# Redesigning a minibinder for a Penicillium CinA C-terminal domain-containing protein

The target is a CinA C-terminal domain-containing protein from Penicillium.

Target sequence: MTPVINYTPRSTESAYQIACEVIHLLKESGETLAVSESLTGGGLMSTITSVEGCSSVFRGGVVSYATPIKQHLLQVDGDLIAEHGVIHADVAAQMAIGARAITTQHDMTLTSWGIGTTGVAGPDPQDGKPVGMVFIGIASSRGGKRFGPFHFPGSRERVREATIVEALYLLRQEVVKAR

Starting binder: MEDDFALKHQLKIYKQLLEQYVKELDEARKRIGKNGGRPVRPRLRKKVRKIRRQIRELMEEFEGLFDRADESDNEELDEEFEELRELFERFRRR

Folding the sequences together gives this model.
């Protein structure tokens, strides 16, 4: 029995359009952004870097596709992963927090915002979780927030695309709230 | 409340960052040494100032998180905040 899916498109905007606005807002406030991706495989960072002038905002990130990369590079809690797997709200939040930390290197200010994406793009379920189940984390000086579960329909590519749009939409909302 | 787990993790990460900054600061200070007024290289002095700024920025974020979580009844979280506060206080004098 498939659970009730509450995915409602939050905007008709493309990922690129949202990224442009996010970059503009962060540039105005002198803030910076880091990204950690799993299921989206670098597509979120690719979208961000397609925006001209993003380099003053976007610091970089990690595609933490393998579990040990989440644990050891991003410092996602190993007991959390052992108990719940990597498709989990708290994993997404910790990925976002870890992205902020890992991009705060020597002589750099603390990275202002982080995003984490984890979920099941398909075609097969993972860790007992259905295709399309996604969690997004957003971290800032106010702490780490967890979003999801989302249940994005369609193919592997559609799930990844929807995740990228939703992550950017949520980031924009959090940035606006923080102003 | 439901963000307590993420907040505890964020404090753990702040502690790790602080420990890294303090280690870098101590290493930079050792290179300055006990020279009794001998000139300190400009790059090394600038590096010390940057590390101190990083510590101050981290402390400011910590204080903001502490203020928002002050009404938490999570005893374990309170202990994490107090431990990190004490670490910051020890390094403020440097």
């Amino acid at each position: 029995m498939t659970p009730v899916i509450n995915y409602t498109p939050r905007s008709t905007e493309s990922a690129y359009q949202i990224a442009c606005e996010v970059i503009h807002l962060l540039k105005e406030s002198g803030e910076t952004l880091a990204v950690s991706e799993s299921l989206t495989g670098g597509g979120l960072m690719s979208t961000i870097t397609s925006v001209e002038g993003c380099s003053s905002v976007f610091r970089g990130g990690v595609v933490s596709y393998a579990t040990p990369i989440k644990q050891h590079l991003l410092q996602v809690d190993g007991d959390l992963i052992a108990e719940h797997g990597v498709i989990h709200a708290d994993v997404a939040a910790q990925m976002a927090i870890g992205a902020r930390a890992i991009t705060t290197q020597h002589d750099m200010t603390l990275t202002s915002w982080g995003i984490g994406t984890t979920g099941v793009a398909g075609p097969d379920p993972q860790d007992g979780k259905p295709v399309g189940m996604v969690f997004i984390g957003i971290a800032s000086s106010r702490g780490g927030k967890r979003f999801g579960p989302f249940h994005f329909p369609g193919s592997r590519e559609r799930v990844r695309e929807a995740t990228i749009v939703e992550a950017l939409y949520l980031l924009r909302q959090e940035v606006v709230k923080a102003r | 409340m439901e963000d307590d787990f993420a907040l505890k993790h964020q404090l753990k990460i702040y502690k790790q960052l602080l420990e890294q900054y303090v280690k870098e600061l101590d290493e930079a200070r050792k290179r300055i040494g006990k020279n009794g007024g001998r000139p300190v290289r400009p790059r090394l002095r600038k590096k010390v100032r940057k590390i101190r700024r990083q510590i101050r920025e981290l402390m400011e974020e910590f204080e903001g998180l502490f203020d928002r979580a002050d009404e938490s009844d999570n005893e374990e979280l309170d202990e994490e905040f107090e431990e990190l506060r004490e670490l910051f206080e020890r390094f403020r004098r440097r």

All structures and outcomes here are computed predictions, not experimental measurements.

## Glu2 to Arg and Leu65 to Ile

Glu2, in the binder's opening loop, makes a salt bridge and a backbone hydrogen bond with target Arg146. Leu65, in helix 2, rests against target Arg142.

The variant scores below the starting binder, which remains the working design. Arg2 puts a positive charge near target Arg146, and Ile65 only grazes target Ser141. Repulsion or poorer packing could be responsible, but the paired replacements cannot be separated.

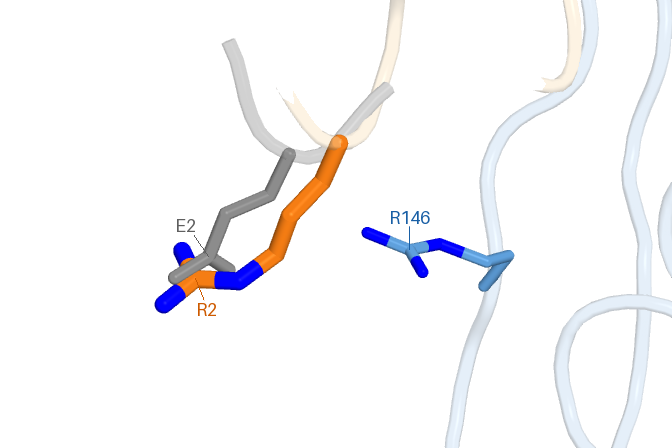
Glu2 to Arg beside target Arg146, with the old side chain gray, the new one orange and target residues blue. Here and below, any dashes link polar atoms that lie close in one sampled model; some don't hold up in repeat predictions, and the text doesn't count them.

## Gln54 to Asn

Gln54, in binder helix 2, hydrogen-bonds to the backbone of target loop residues Gln105 and Met108.

Shortening it is predicted to be beneficial, and Asn54 enters the working design. It bonds to the backbone of target Asp107 and packs against Thr109, while binder Ile13 and Leu17 reach target Ala101 and Thr104, respectively. The shorter amide may let the helices settle more snugly against the target.

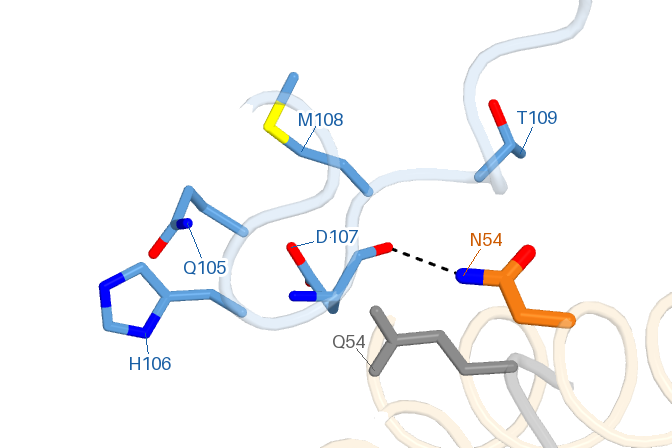
Gln54 to Asn beside the target segment from Gln105 to Thr109.

## Gln20 to Met and Glu57 to Asp

Gln20, in binder helix 1, hydrogen-bonds to the backbone of target Thr104 and His106 and lies against Gln105. Glu57, in helix 2, only brushes target Thr109.

This pair scores above the working design and is kept. Met20 packs along target Thr104, Gln105 and His106, while Asp57 has no lasting target contact. Flexible, nonpolar methionine may fit this loop well, although either replacement could supply the gain.

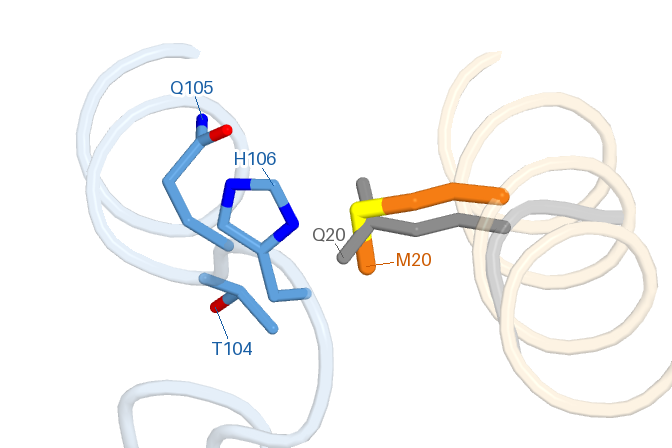
Gln20 to Met with target Thr104, Gln105 and His106.

## Phe5 to Trp, Ala6 to Val and Gln10 to Thr

All three sit early in binder helix 1. Phe5 contacts target Leu80 and Asp90, Ala6 lightly touches target Ile97 and Gly144, and Gln10 skims target Ile97, Arg100 and the strand and loop around Gly143.

Together the replacements are predicted to be beneficial, and all are carried forward. Trp5 spreads across target Asp77, Asp79, Leu80 and Asp90, and its backbone bonds to Gln94. Val6 meets target Asp90, Gly144 and Arg146, while Thr10 grazes Ile97. Fuller coverage of this surface is a plausible reason, but no single replacement can be credited.

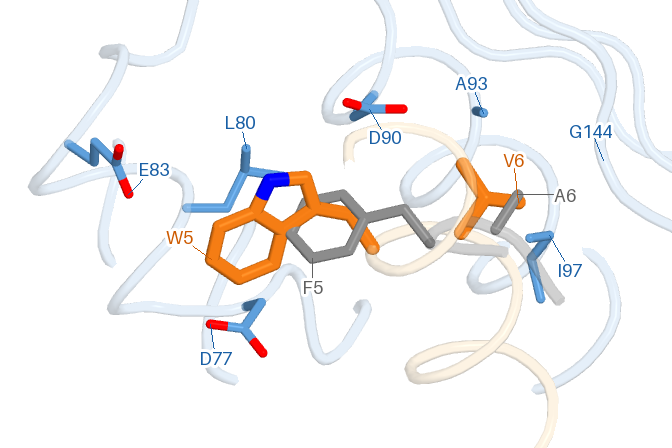
Phe5 to Trp and Ala6 to Val among target residues including Asp77, Leu80, Asp90 and Gly144.

## Lys12 to Tyr, Ile13 to Met and Tyr21 to Ile

In binder helix 1, Lys12 has only slight contact with target Gln75, and Ile13 nestles against target Gln75, Ile97 and Ala101. Tyr21 hydrogen-bonds to the backbone of target Met108 and Leu110.

The variant scores far below the working design and is discarded. Tyr12 bonds to and packs against target Gln75, but Met13 retains only Ile97, and Ile21 loses steady contact altogether. Isoleucine cannot replace tyrosine's reach or hydroxyl group, so lost backbone bonds may contribute, as may the reduced packing at position 13.

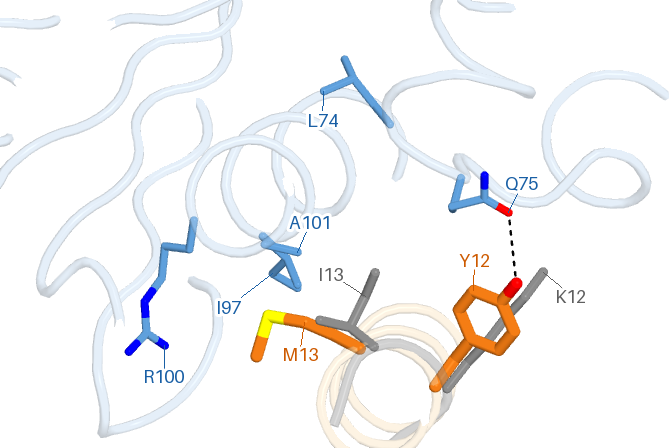
Ile13 to Met and Lys12 to Tyr near target Gln75, Ile97 and Ala101.

## Glu61 to Gln

Glu61, in binder helix 2, forms a salt bridge with target Arg100 and leans on Ser141.

Removing its charge is predicted to be neutral, so the working design keeps Glu61. Gln61 hydrogen-bonds to target Arg100 and still touches Ser141. A polar group with the same reach apparently serves as well as the acid.

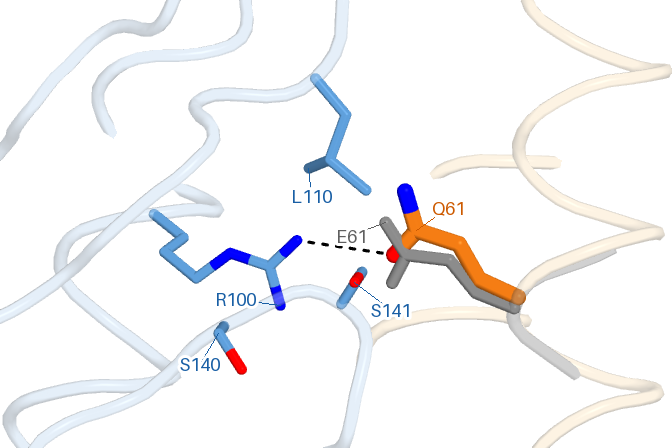
Glu61 to Gln with target Arg100, Leu110, Ser140 and Ser141.

## Trp5 to Arg and Met20 to Ser

Binder Trp5 covers the target patch around Leu80 and Asp90, and binder Met20 lies along target Thr104 to His106.

The variant scores level with the working design and is not adopted. Arg5 scarcely reaches target Asp90, and Ser20 has no stable contact. Meanwhile, binder His9 and Lys12 form a hydrogen bond and a salt bridge, respectively, with target Asp77, and binder Tyr21 packs on target Thr104. These may compensate, suggesting that neither large side chain is indispensable.

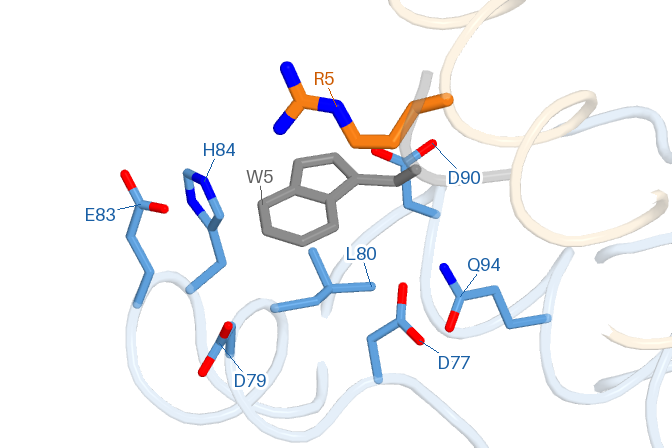
Trp5 to Arg near target Asp77, Asp79, Leu80 and Asp90.

## Tyr14 to Ser

Tyr14, in binder helix 1, makes only glancing contact with target Arg100 and Ser141.

This replacement is predicted to be deleterious, and Tyr14 stays. Ser14 has no steady target contact, binder Val6 loses target Asp90, and binder Arg68 lies near the like-charged target Arg142. Tyrosine's own contacts hardly explain the result; its ring may help support the binder's fold or position.

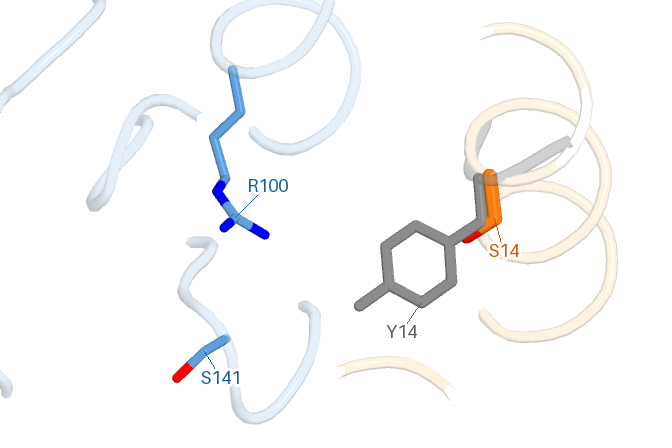
Tyr14 to Ser beside target Arg100 and Ser141.

## Glu2 to Lys

Binder Glu2 pairs with target Arg146 but also sits near the like-charged target Asp90.

Reversing the charge is predicted to be neutral, leaving the working design unchanged. Lys2 holds no persistent target contact, so lost attraction and relieved repulsion may cancel. A positive residue here is therefore not necessarily costly.

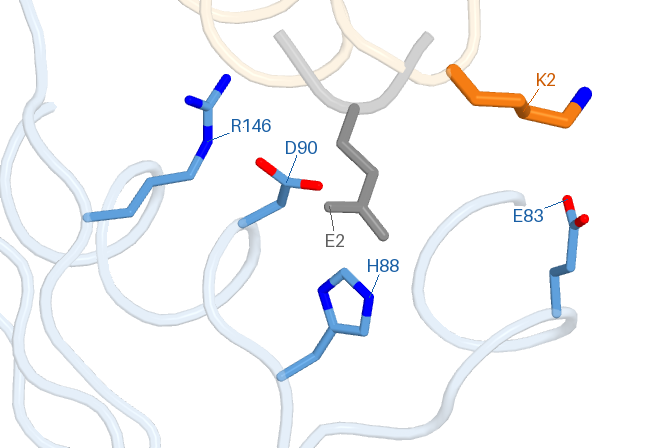
Glu2 to Lys with target Glu83, His88, Asp90 and Arg146.

## Asp3 to Ser

Asp3, in the binder's opening loop, forms a salt bridge with target Arg146.

The serine variant scores above the working design and takes its place. Ser3 hydrogen-bonds to target Asp90, and binder Arg68 packs against target Arg142, while binder Glu2 also loses its bridge to Arg146. A small, uncharged hydrogen-bond donor probably suits the neighborhood of Asp90 better than another acid does.

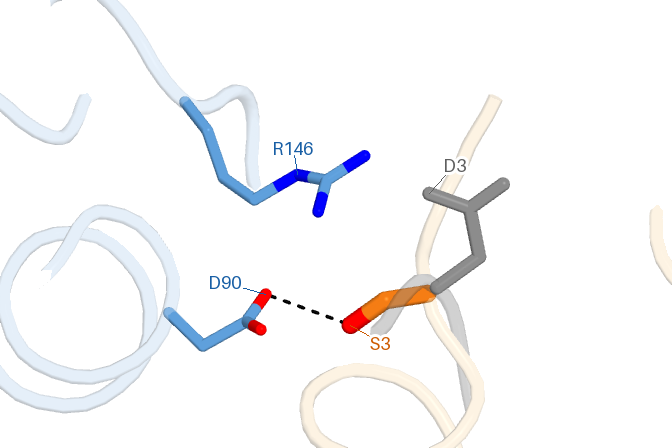
Asp3 to Ser with target Asp90 and Arg146.

## Lys46 to Arg

Lys46, in binder helix 2, has no regular contact with the target.

The replacement is predicted to be neutral and is not kept. Arg46 preserves the charge and likewise stays clear of the target, which probably explains the unchanged result.

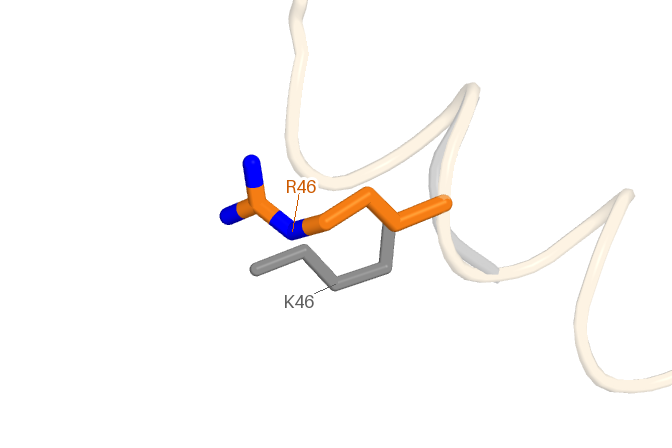
Lys46 to Arg, with no target residue close enough to be drawn.

## His9 to Ala

His9, in binder helix 1, hydrogen-bonds to the backbone of target Leu74 and Gln75 and packs against Gln75, Gln94 and Ile97.

The variant scores about the same as the working design, which retains His9. Ala9 touches only target Gln94, but binder Lys8 gains a salt bridge with target Asp77, and binder Val6 packs against target Arg146. These may offset the loss: a well-connected residue need not be essential.

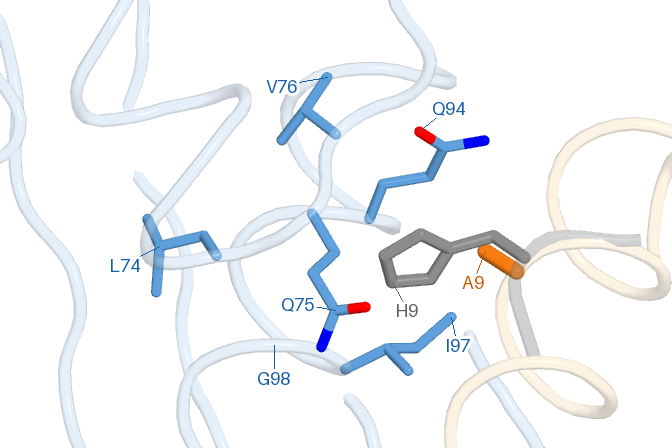
His9 to Ala among target Leu74, Gln75, Gln94 and Ile97.

## His9 to Ala, Gly33 to Arg and Glu75 to Ala

Binder His9 sits against target Leu74, Gln75, Gln94 and Ile97. Binder Gly33, in helix 1, and binder Glu75, in helix 3, make no steady target contacts.

The combination is predicted to be neutral and is set aside. Arg33 and Ala75 remain off the interface, and the contacts shift as they do with Ala9 alone, so the added replacements seem to matter little.

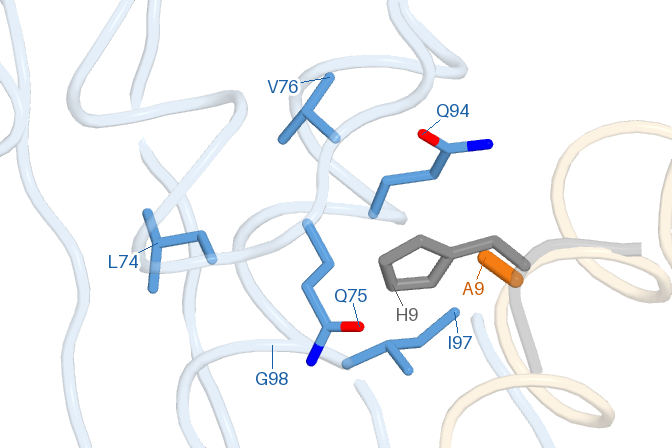
His9 to Ala with target Leu74 to Val76, Gln94, Ile97 and Gly98.

## His9 to Ala and Gly37 to Ser

Binder His9, with its bonds to the target backbone at Leu74 and Gln75, is replaced alongside Gly37, a binder loop residue away from the interface.

This variant scores on a par with the working design, which stands. Ser37 finds no target partner, and the same Lys8 and Val6 contacts accompany Ala9. The binder's loop appears to tolerate a small side chain.

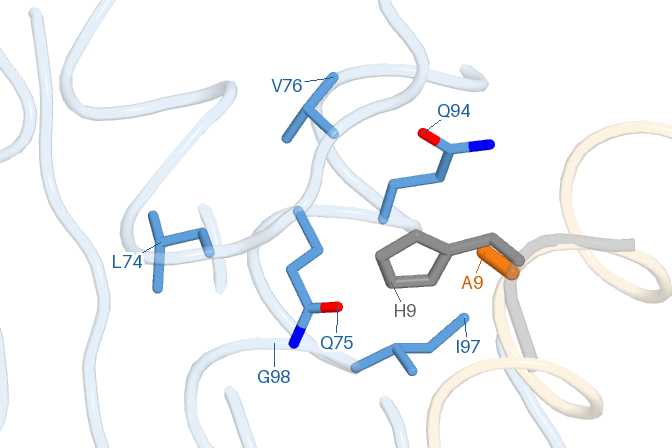
His9 to Ala near target Gln75, Gln94 and Ile97.

## Glu61 to Asp

Binder Glu61 reaches target Arg100 through a salt bridge and rests on Ser141.

The shorter acid is predicted to be deleterious, so Glu61 remains. Asp61 still touches target Ser141 but no longer engages Arg100. Since glutamine is tolerated and aspartate is not, reach seems to matter more than charge.

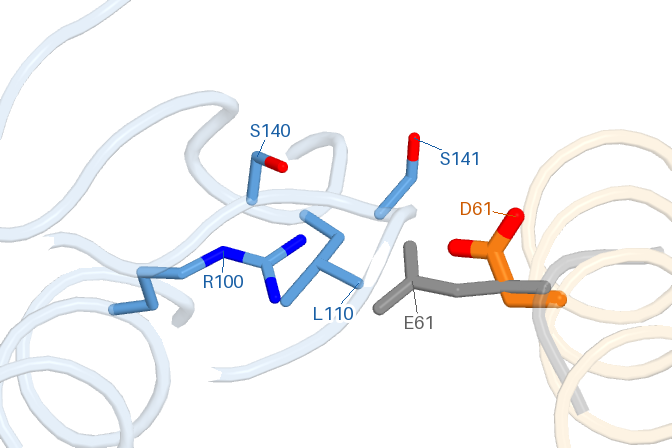
Glu61 to Asp with target Arg100, Leu110, Ser140 and Ser141.

## The final design and what the target favors

The best design carries Ser3, Trp5, Val6, Thr10, Met20, Asn54 and Asp57. It scores far above the starting binder, and its interface is predicted with confidence.

Final binder: MESDWVLKHTLKIYKQLLEMYVKELDEARKRIGKNGGRPVRPRLRKKVRKIRRNIRDLMEEFEGLFDRADESDNEELDEEFEELRELFERFRRR

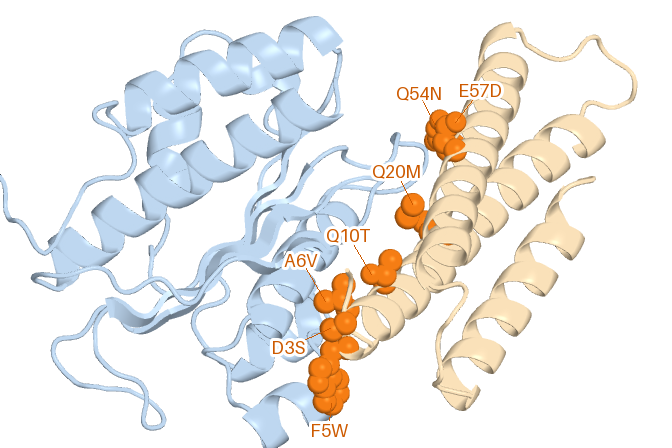
The final complex, with the target pale blue, the binder pale orange and side chains that differ from the start as orange spheres.

The predictions favor an interface carried by binder helices 1 and 2. The clearest preferences are a short amide at binder position 54 for the backbone of target Asp107 and Met108, a small hydrogen-bond donor at position 3 for target Asp90, and a side chain at position 61 long and polar enough to engage target Arg100. Binder Glu24 also bonds to target His106, and binder Arg68 to the backbone of target Arg142, though neither is tested.

Along helix 1, the modelled interface pairs Ile13 with the target's Ile97 and Ala101 surface, and Tyr21 with the target backbone at Met108 and Leu110. Both are worth preserving, although they are only replaced together with Lys12. The bulky Trp5 and nonpolar Met20 arrive in beneficial combinations, yet they and His9 appear replaceable when other contacts form.

The predictions argue against shortening Glu61 to Asp, trimming Tyr14 to Ser, combining Arg2 with Ile65 and, most strongly, combining Tyr12, Met13 and Ile21. Salt bridges to target Arg146 appear dispensable, and the replacements tried well away from the interface bring no predicted gain.